The target was a zinc finger CHC2-type domain-containing protein from a Planctomycetota bacterium.

Target sequence: MPGVDFDLLRSEITMQQVLDEIGFRATHRDGDQLRGPCQVHGSTSPHSRACSVNLREGRYYCHKCKSHGNQLELYAAVKNTTVYQAAVDLCHALGRDVPWITRW

Starting minibinder: SNYRLMRQLMASFNIGPNRAWQKLEELKKRGFSDVRALKAARRQAKMNGMDGMADSIQDFIKEVEAQ

A model of the two together, with the target as the first chain:
Amino acid sequence: MPGVDFDLLRSEITMQQVLDEIGFRATHRDGDQLRGPCQVHGSTSPHSRACSVNLREGRYYCHKCKSHGNQLELYAAVKNTTVYQAAVDLCHALGRDVPWITRW
Amino acid sequence: SNYRLMRQLMASFNIGPNRAWQKLEELKKRGFSDVRALKAARRQAKMNGMDGMADSIQDFIKEVEAQ
């Protein structure tokens, strides 16, 4: 399989775009720091603050299931796929080309 | 050292972050301490776009080096 330019995707696909794609809804916000229900393990309460998201750093951490990482890792964890497949699927969902790595 | 667990961790990067986190926790529980192997795993996590996993492995390396 061809490689994917993950560094480019992390700079061009924002955490907010991923949050929108997975249906995350913040129950608390302080600047760039969000808290809300975890979409990875599936919080049962709409008032849950289990998942922390930092929009500026593009990172998440669930205090209950301990899932954490960048926005590509979040999408992969929610969809239970590889980061490679998550990157491809996100590009398709957002209507952009997949940044394949060209050989030099 | 537990080479089989390390191979399982690195293989998990081709399954997904949920399995990778499970395997890293297993390595920590077993007291894995081969820093050179952990650095190789960290590099492979980065190549798979897994910055969070790479950071977690780096934190583990620091703990091993601190005793």
């Amino acid at each position: 399989m061809p490689g994917v330019d993950f560094d480019l995707l992390r700079s061009e696909i924002t955490m907010q775009q991923v949050l929108d794609e997975i249906g995350f809804r913040a129950t608390h916000r302080d600047g760039d720091q969000l808290r809300g229900p975890c979409q990875v393990h599936g919080s049962t309460s709409p008032h849950s603050r289990a998942c922390s998201v930092n929009l500026r750093e593009g990172r998440y951490y669930c205090h209950k299931c301990k899932s954490h990482g960048n926005q590509l890792e979040l999408y992969a964890a929610v969809k239970n796929t590889t980061v490679y497949q998550a990157a491809v699927d996100l590009c398709h969902a957002l209507g952009r080309d997949v940044p394949w790595i060209t050989r030099w | 050292s537990n080479y089989r667990l390390m191979r399982q961790l690195m293989a998990s990067f081709n399954i997904g972050p949920n399995r990778a986190w499970q395997k890293l926790e297993e390595l920590k529980k077993r007291g894995f301490s081969d820093v050179r192997a952990l650095k190789a795993a960290r590099r492979q996590a980065k190549m798979n776009g897994m910055d969070g996993m790479a950071d977690s492995i780096q934190d583990f390396i620091k703990e091993v080096e601190a005793q």

All structures and effects on binding described here are a model's predictions, not measurements.

The first step was G49L, at a binder loop glycine whose backbone hydrogen-bonded to the target's N70. The variant had lower predicted affinity than the starting design, which remained the current lead. It could not be placed reliably on the target, perhaps because this loop needs glycine's small size or backbone freedom.

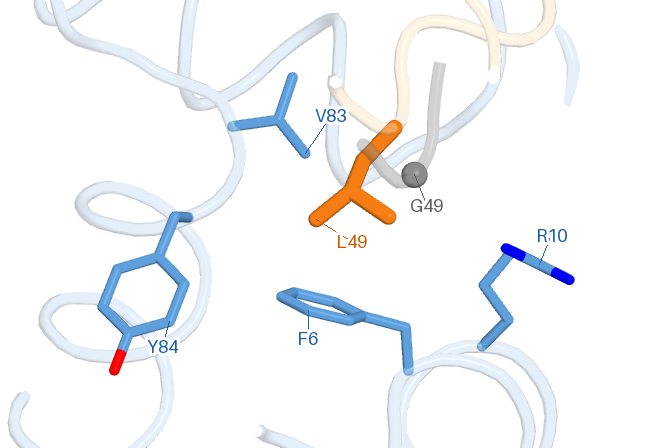
G49L near target F6, R10, V83 and Y84, with the old side chain gray, the new one orange and target residues blue. Only one of the repeated predictions is pictured each time, with dashes for its possible hydrogen bonds; the description keeps to bonds found in a majority of the models.

Next came M47W in the binder's third helix, where methionine only grazed target F6. In terms of predicted binding, this was a long way backward from the current lead. No dependable binding mode emerged. So slight a contact hardly explains the loss, though a bulky ring may have disturbed the helix leading into the loop.

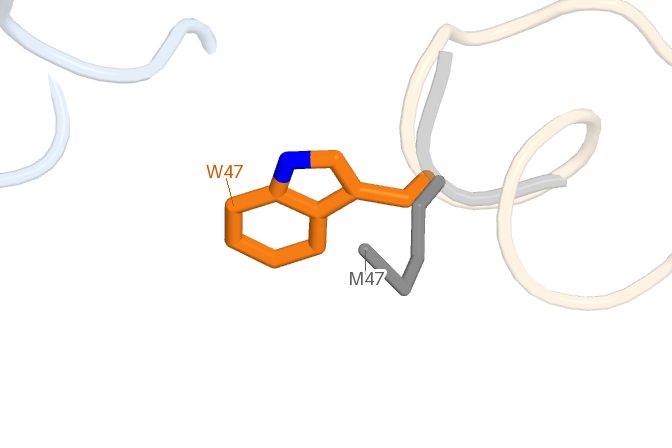
M47W, with no target residue close enough to be drawn.

D55S replaced an aspartate in the fourth helix that formed a salt bridge with target R59. Modelled engagement of the target was greatly reduced compared with the current lead. The variant's placement was uncertain. Serine carries no charge, so the design probably depended on that pairing at this stage.

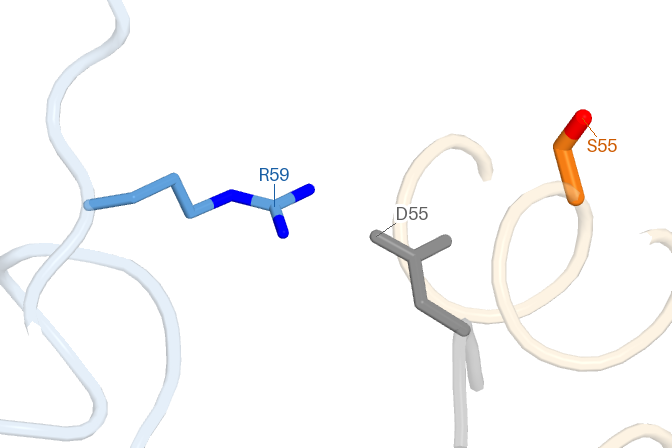
D55S laid onto the earlier design's pose, with target R59.

M50W changed the loop methionine that lay against target E73. Relative to the current lead, it sharply weakened the predicted association. The model found no convincing arrangement, which suggests that a rigid indole could not fit where a slender, flexible chain had been.

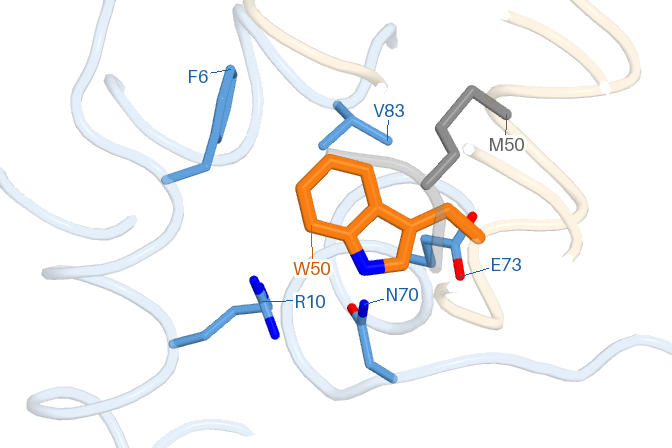
M50W with target F6, R10, N70, E73 and V83.

D51R and D55K were then made together. Binder D51 had a salt bridge to target R10 and hydrogen bonds to N70 and, through its backbone, E73, while D55 paired with R59. The variant's predicted affinity was far below the current lead's, and its position was poorly defined. Positive charges facing target arginines would plausibly repel, though the two effects could not be separated.

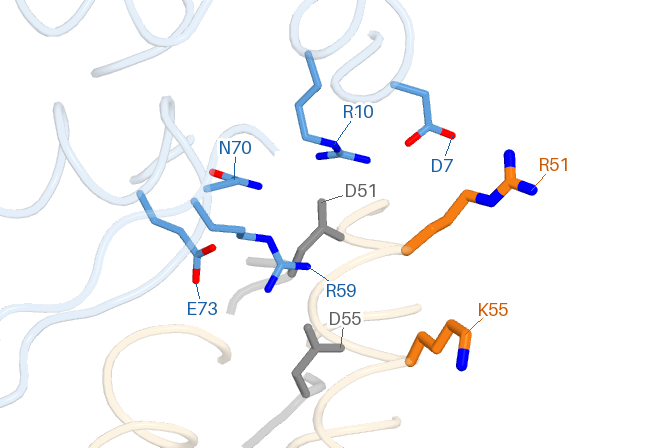
D51R and D55K laid onto the earlier design's pose, with target D7, R10, R59, N70 and E73.

Another step paired M47F with N48D at the end of the third helix, where both old residues brushed target F6 and N48 also brushed V83. For computed binding, the pair was a major setback from the current lead. No trustworthy complex resulted. An aromatic ring at 47 may again have been the trouble, but the new charge could equally have been responsible.

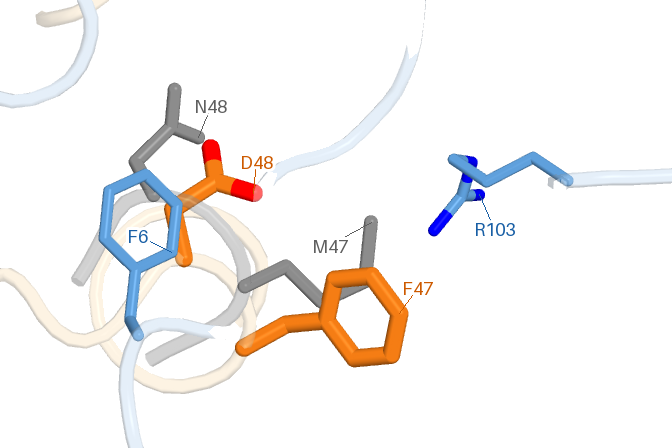
M47F and N48D with target F6 and R103.

N18D altered an asparagine in the second helix that rested on target A77 and hydrogen-bonded to its backbone and to N80. Predicted engagement fell far below that of the current lead, with no clear docking position. Aspartate has nearly the same shape but cannot donate a side-chain hydrogen bond, so the amide was probably what mattered.

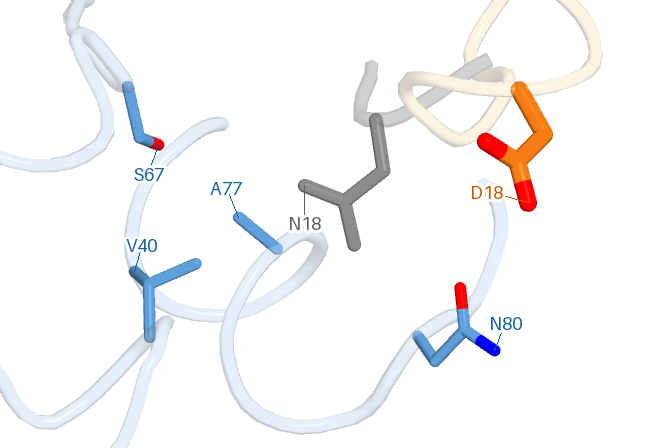
N18D laid onto the earlier design's pose, with target V40, S67, A77 and N80.

R4L and I15E both changed the first helix, where R4 had no persistent target contact and I15 just reached target T81 and T82. Together they strengthened the modelled association relative to the current lead, and both were carried forward. L4 still made no lasting contact and E15 only skimmed T82, so the contacts neither explain the gain nor assign it to either substitution.

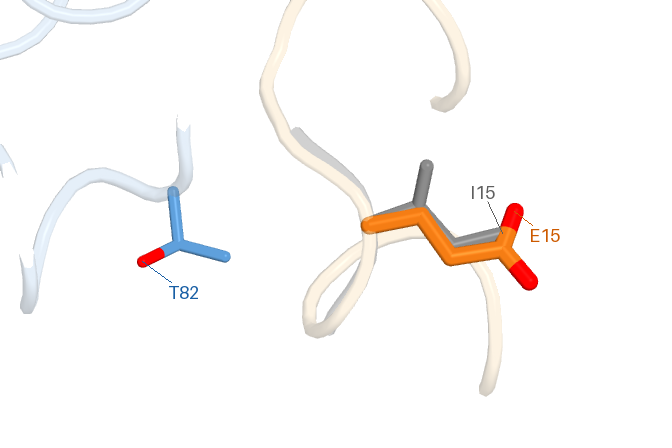
I15E with target T82.

G49L was then combined with M50Y, replacing the glycine bonded to target N70 and the methionine now lying against E73 and V83. This variant had much lower predicted affinity than the current lead and could not be positioned with confidence. G49L had already been unfavorable alone, and the tyrosine may have added crowding.

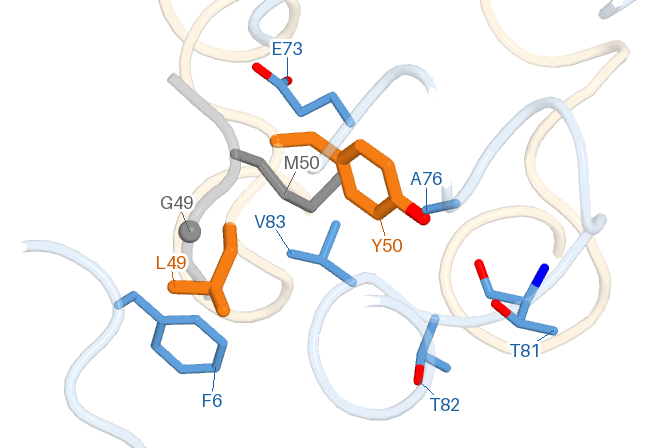
G49L and M50Y with target F6, E73, A76, T81, T82 and V83.

M47E returned to the methionine at the fringe of target F6. In terms of predicted binding, it was neither a gain nor a loss against the current lead, and it was not kept. Glutamate made the same faint contact. Evidently methionine was not essential here, and another unbranched chain could serve where tryptophan had not.

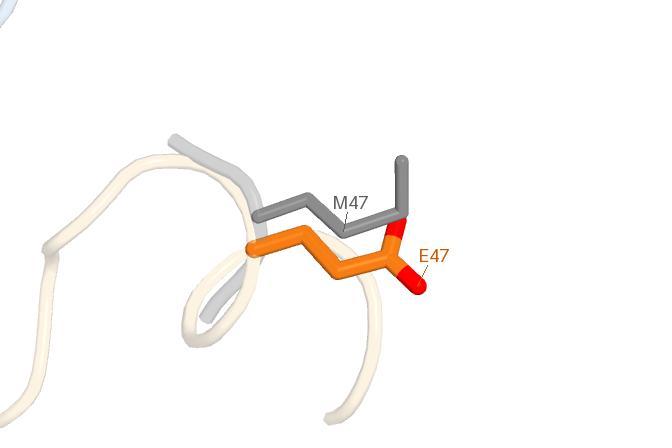
M47E, with no target residue near enough to be shown.

D51S replaced the aspartate that paired with target R10 and hydrogen-bonded to N70 and E73. Computed engagement improved on the current lead, and the substitution was retained. Serine gave up the salt bridge but kept the bond to N70 and the backbone bond to E73. A small neutral side chain may sit more comfortably beside the acidic E73.

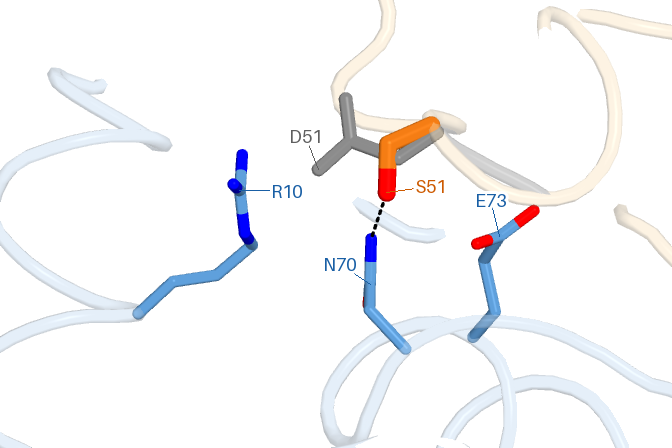
D51S with target R10, N70 and E73.

E15R and M50L followed, at the glutamate skimming target T81 and T82 and the methionine against E73 and V83. Relative to the current lead, they greatly weakened the predicted association. Both new residues touched the same partners as before, leaving the loss unexplained. Either the charge reversal or leucine's branching could have contributed.

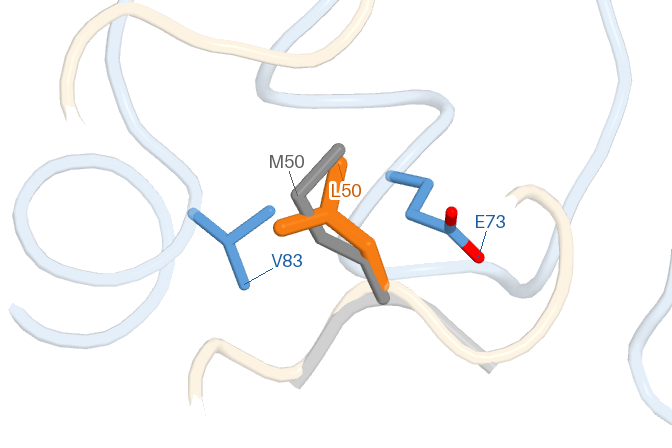
M50L with target E73 and V83.

W21Q replaced a second-helix tryptophan that leaned on target H68. The variant's predicted affinity was higher than the current lead's, and it took over as lead. Glutamine hydrogen-bonded to the backbone of target C65, and binder P17 gained contact with E73. The slimmer polar side chain may have let the helix settle closer.

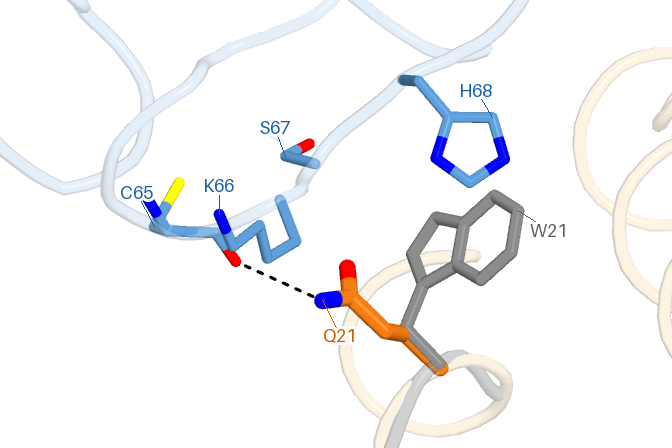
W21Q with target C65, K66, S67 and H68.

S56N changed a fourth-helix serine that hydrogen-bonded to target H68. For modelled binding, this was a move backward from the current lead. Asparagine kept the bond and also pressed against the histidine, so added contact was no benefit. The site may simply suit a shorter side chain.

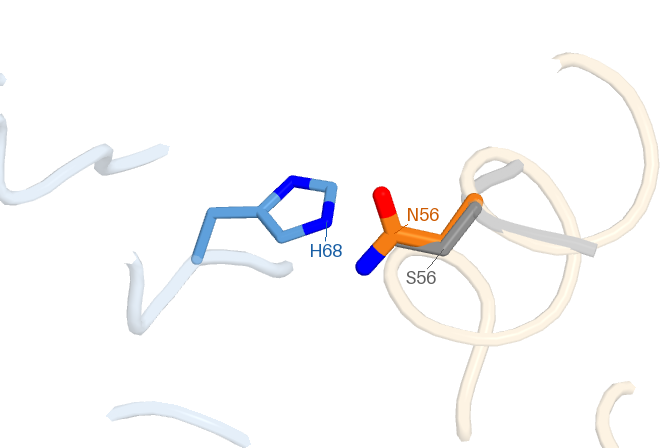
S56N with target H68.

M50I was a lone substitution of the methionine lying against target E73 and V83. Predicted engagement was much reduced compared with the current lead. Isoleucine reached both residues, but binder P17 lost its contact with E73. As with the other replacements here, a branched or ring-bearing side chain probably could not follow methionine's path.

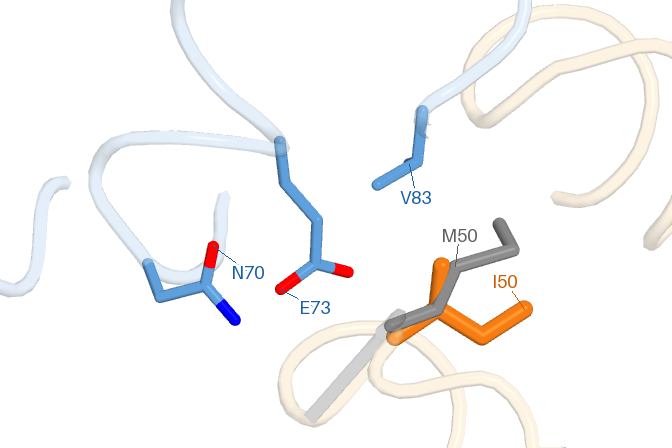
M50I with target N70, E73 and V83.

G49D and S51G together replaced the glycine bonded to target N70 and the serine bonded to N70 and E73. They markedly weakened the computed association relative to the current lead. D49 touched target F6 and formed a salt bridge with R10, but sat near the like-charged D7, while G51 kept only the backbone bond to E73. The bonds to N70 disappeared, as did the contacts of binder M50 with E73 and V83 and of P17 with E73. The loop had probably shifted, though neither substitution could be blamed alone.

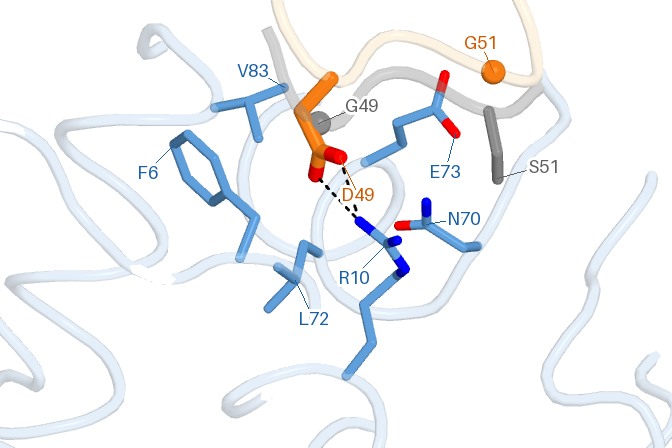
G49D and S51G with target F6, R10, N70, L72, E73 and V83.

G49K put lysine in place of the same N70-bonded glycine. The variant's predicted affinity was far lower than the current lead's. Lysine lay against target F6, but the N70 bond was lost and binder M50 left V83. Hydrophobic, acidic and basic replacements had all fared poorly, pointing to a need for glycine itself.

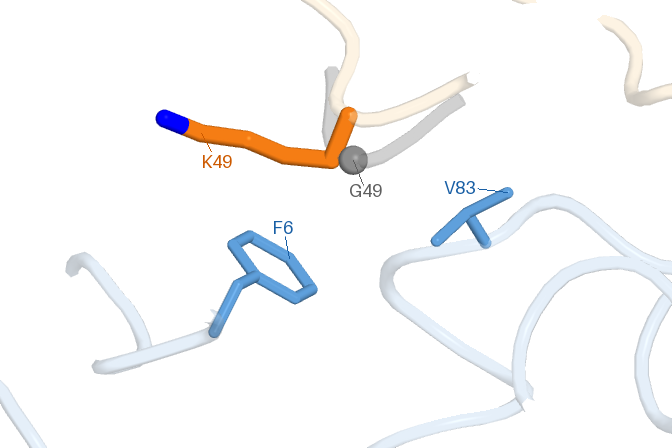
G49K with target F6 and V83.

The best design overall carried R4L, I15E, W21Q and D51S. It had a confidently modelled interface and was predicted to bind far better than the starting design.

Final sequence: SNYLLMRQLMASFNEGPNRAQQKLEELKKRGFSDVRALKAARRQAKMNGMSGMADSIQDFIKEVEAQ

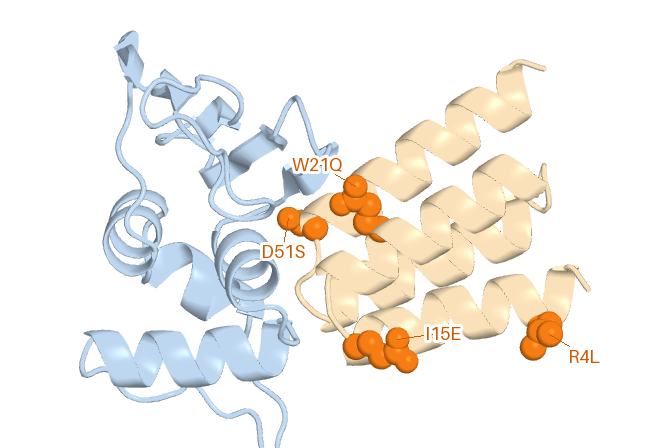
The final complex, with the target pale blue, the binder pale orange and side chains that differ from the start as orange spheres.

The predictions favor a compact binder segment from 49 to 53 that offers backbone hydrogen bonds to target H68, N70 and E73. That means glycine at 49, an unbranched methionine at 50 against E73 and V83, and serine at 51 bonded to N70, followed by G52 and M53. On the second helix, they favor P17 against target E73, A76 and A77, a neutral amide at 18 for A77 and N80, and glutamine at 21 for the C65 backbone. Serine suits position 56 beside target H68. Aspartate is best kept at 55, although its salt bridge to R59 was not among the final contacts.

The things to avoid are a side chain at 49, branches or rings at 50, aromatic bulk at 47, an acid at 18 and paired positive charges at 51 and 55. In these models, new contacts with target F6 or R10 did not make up for losing the loop's hold on N70 and V83.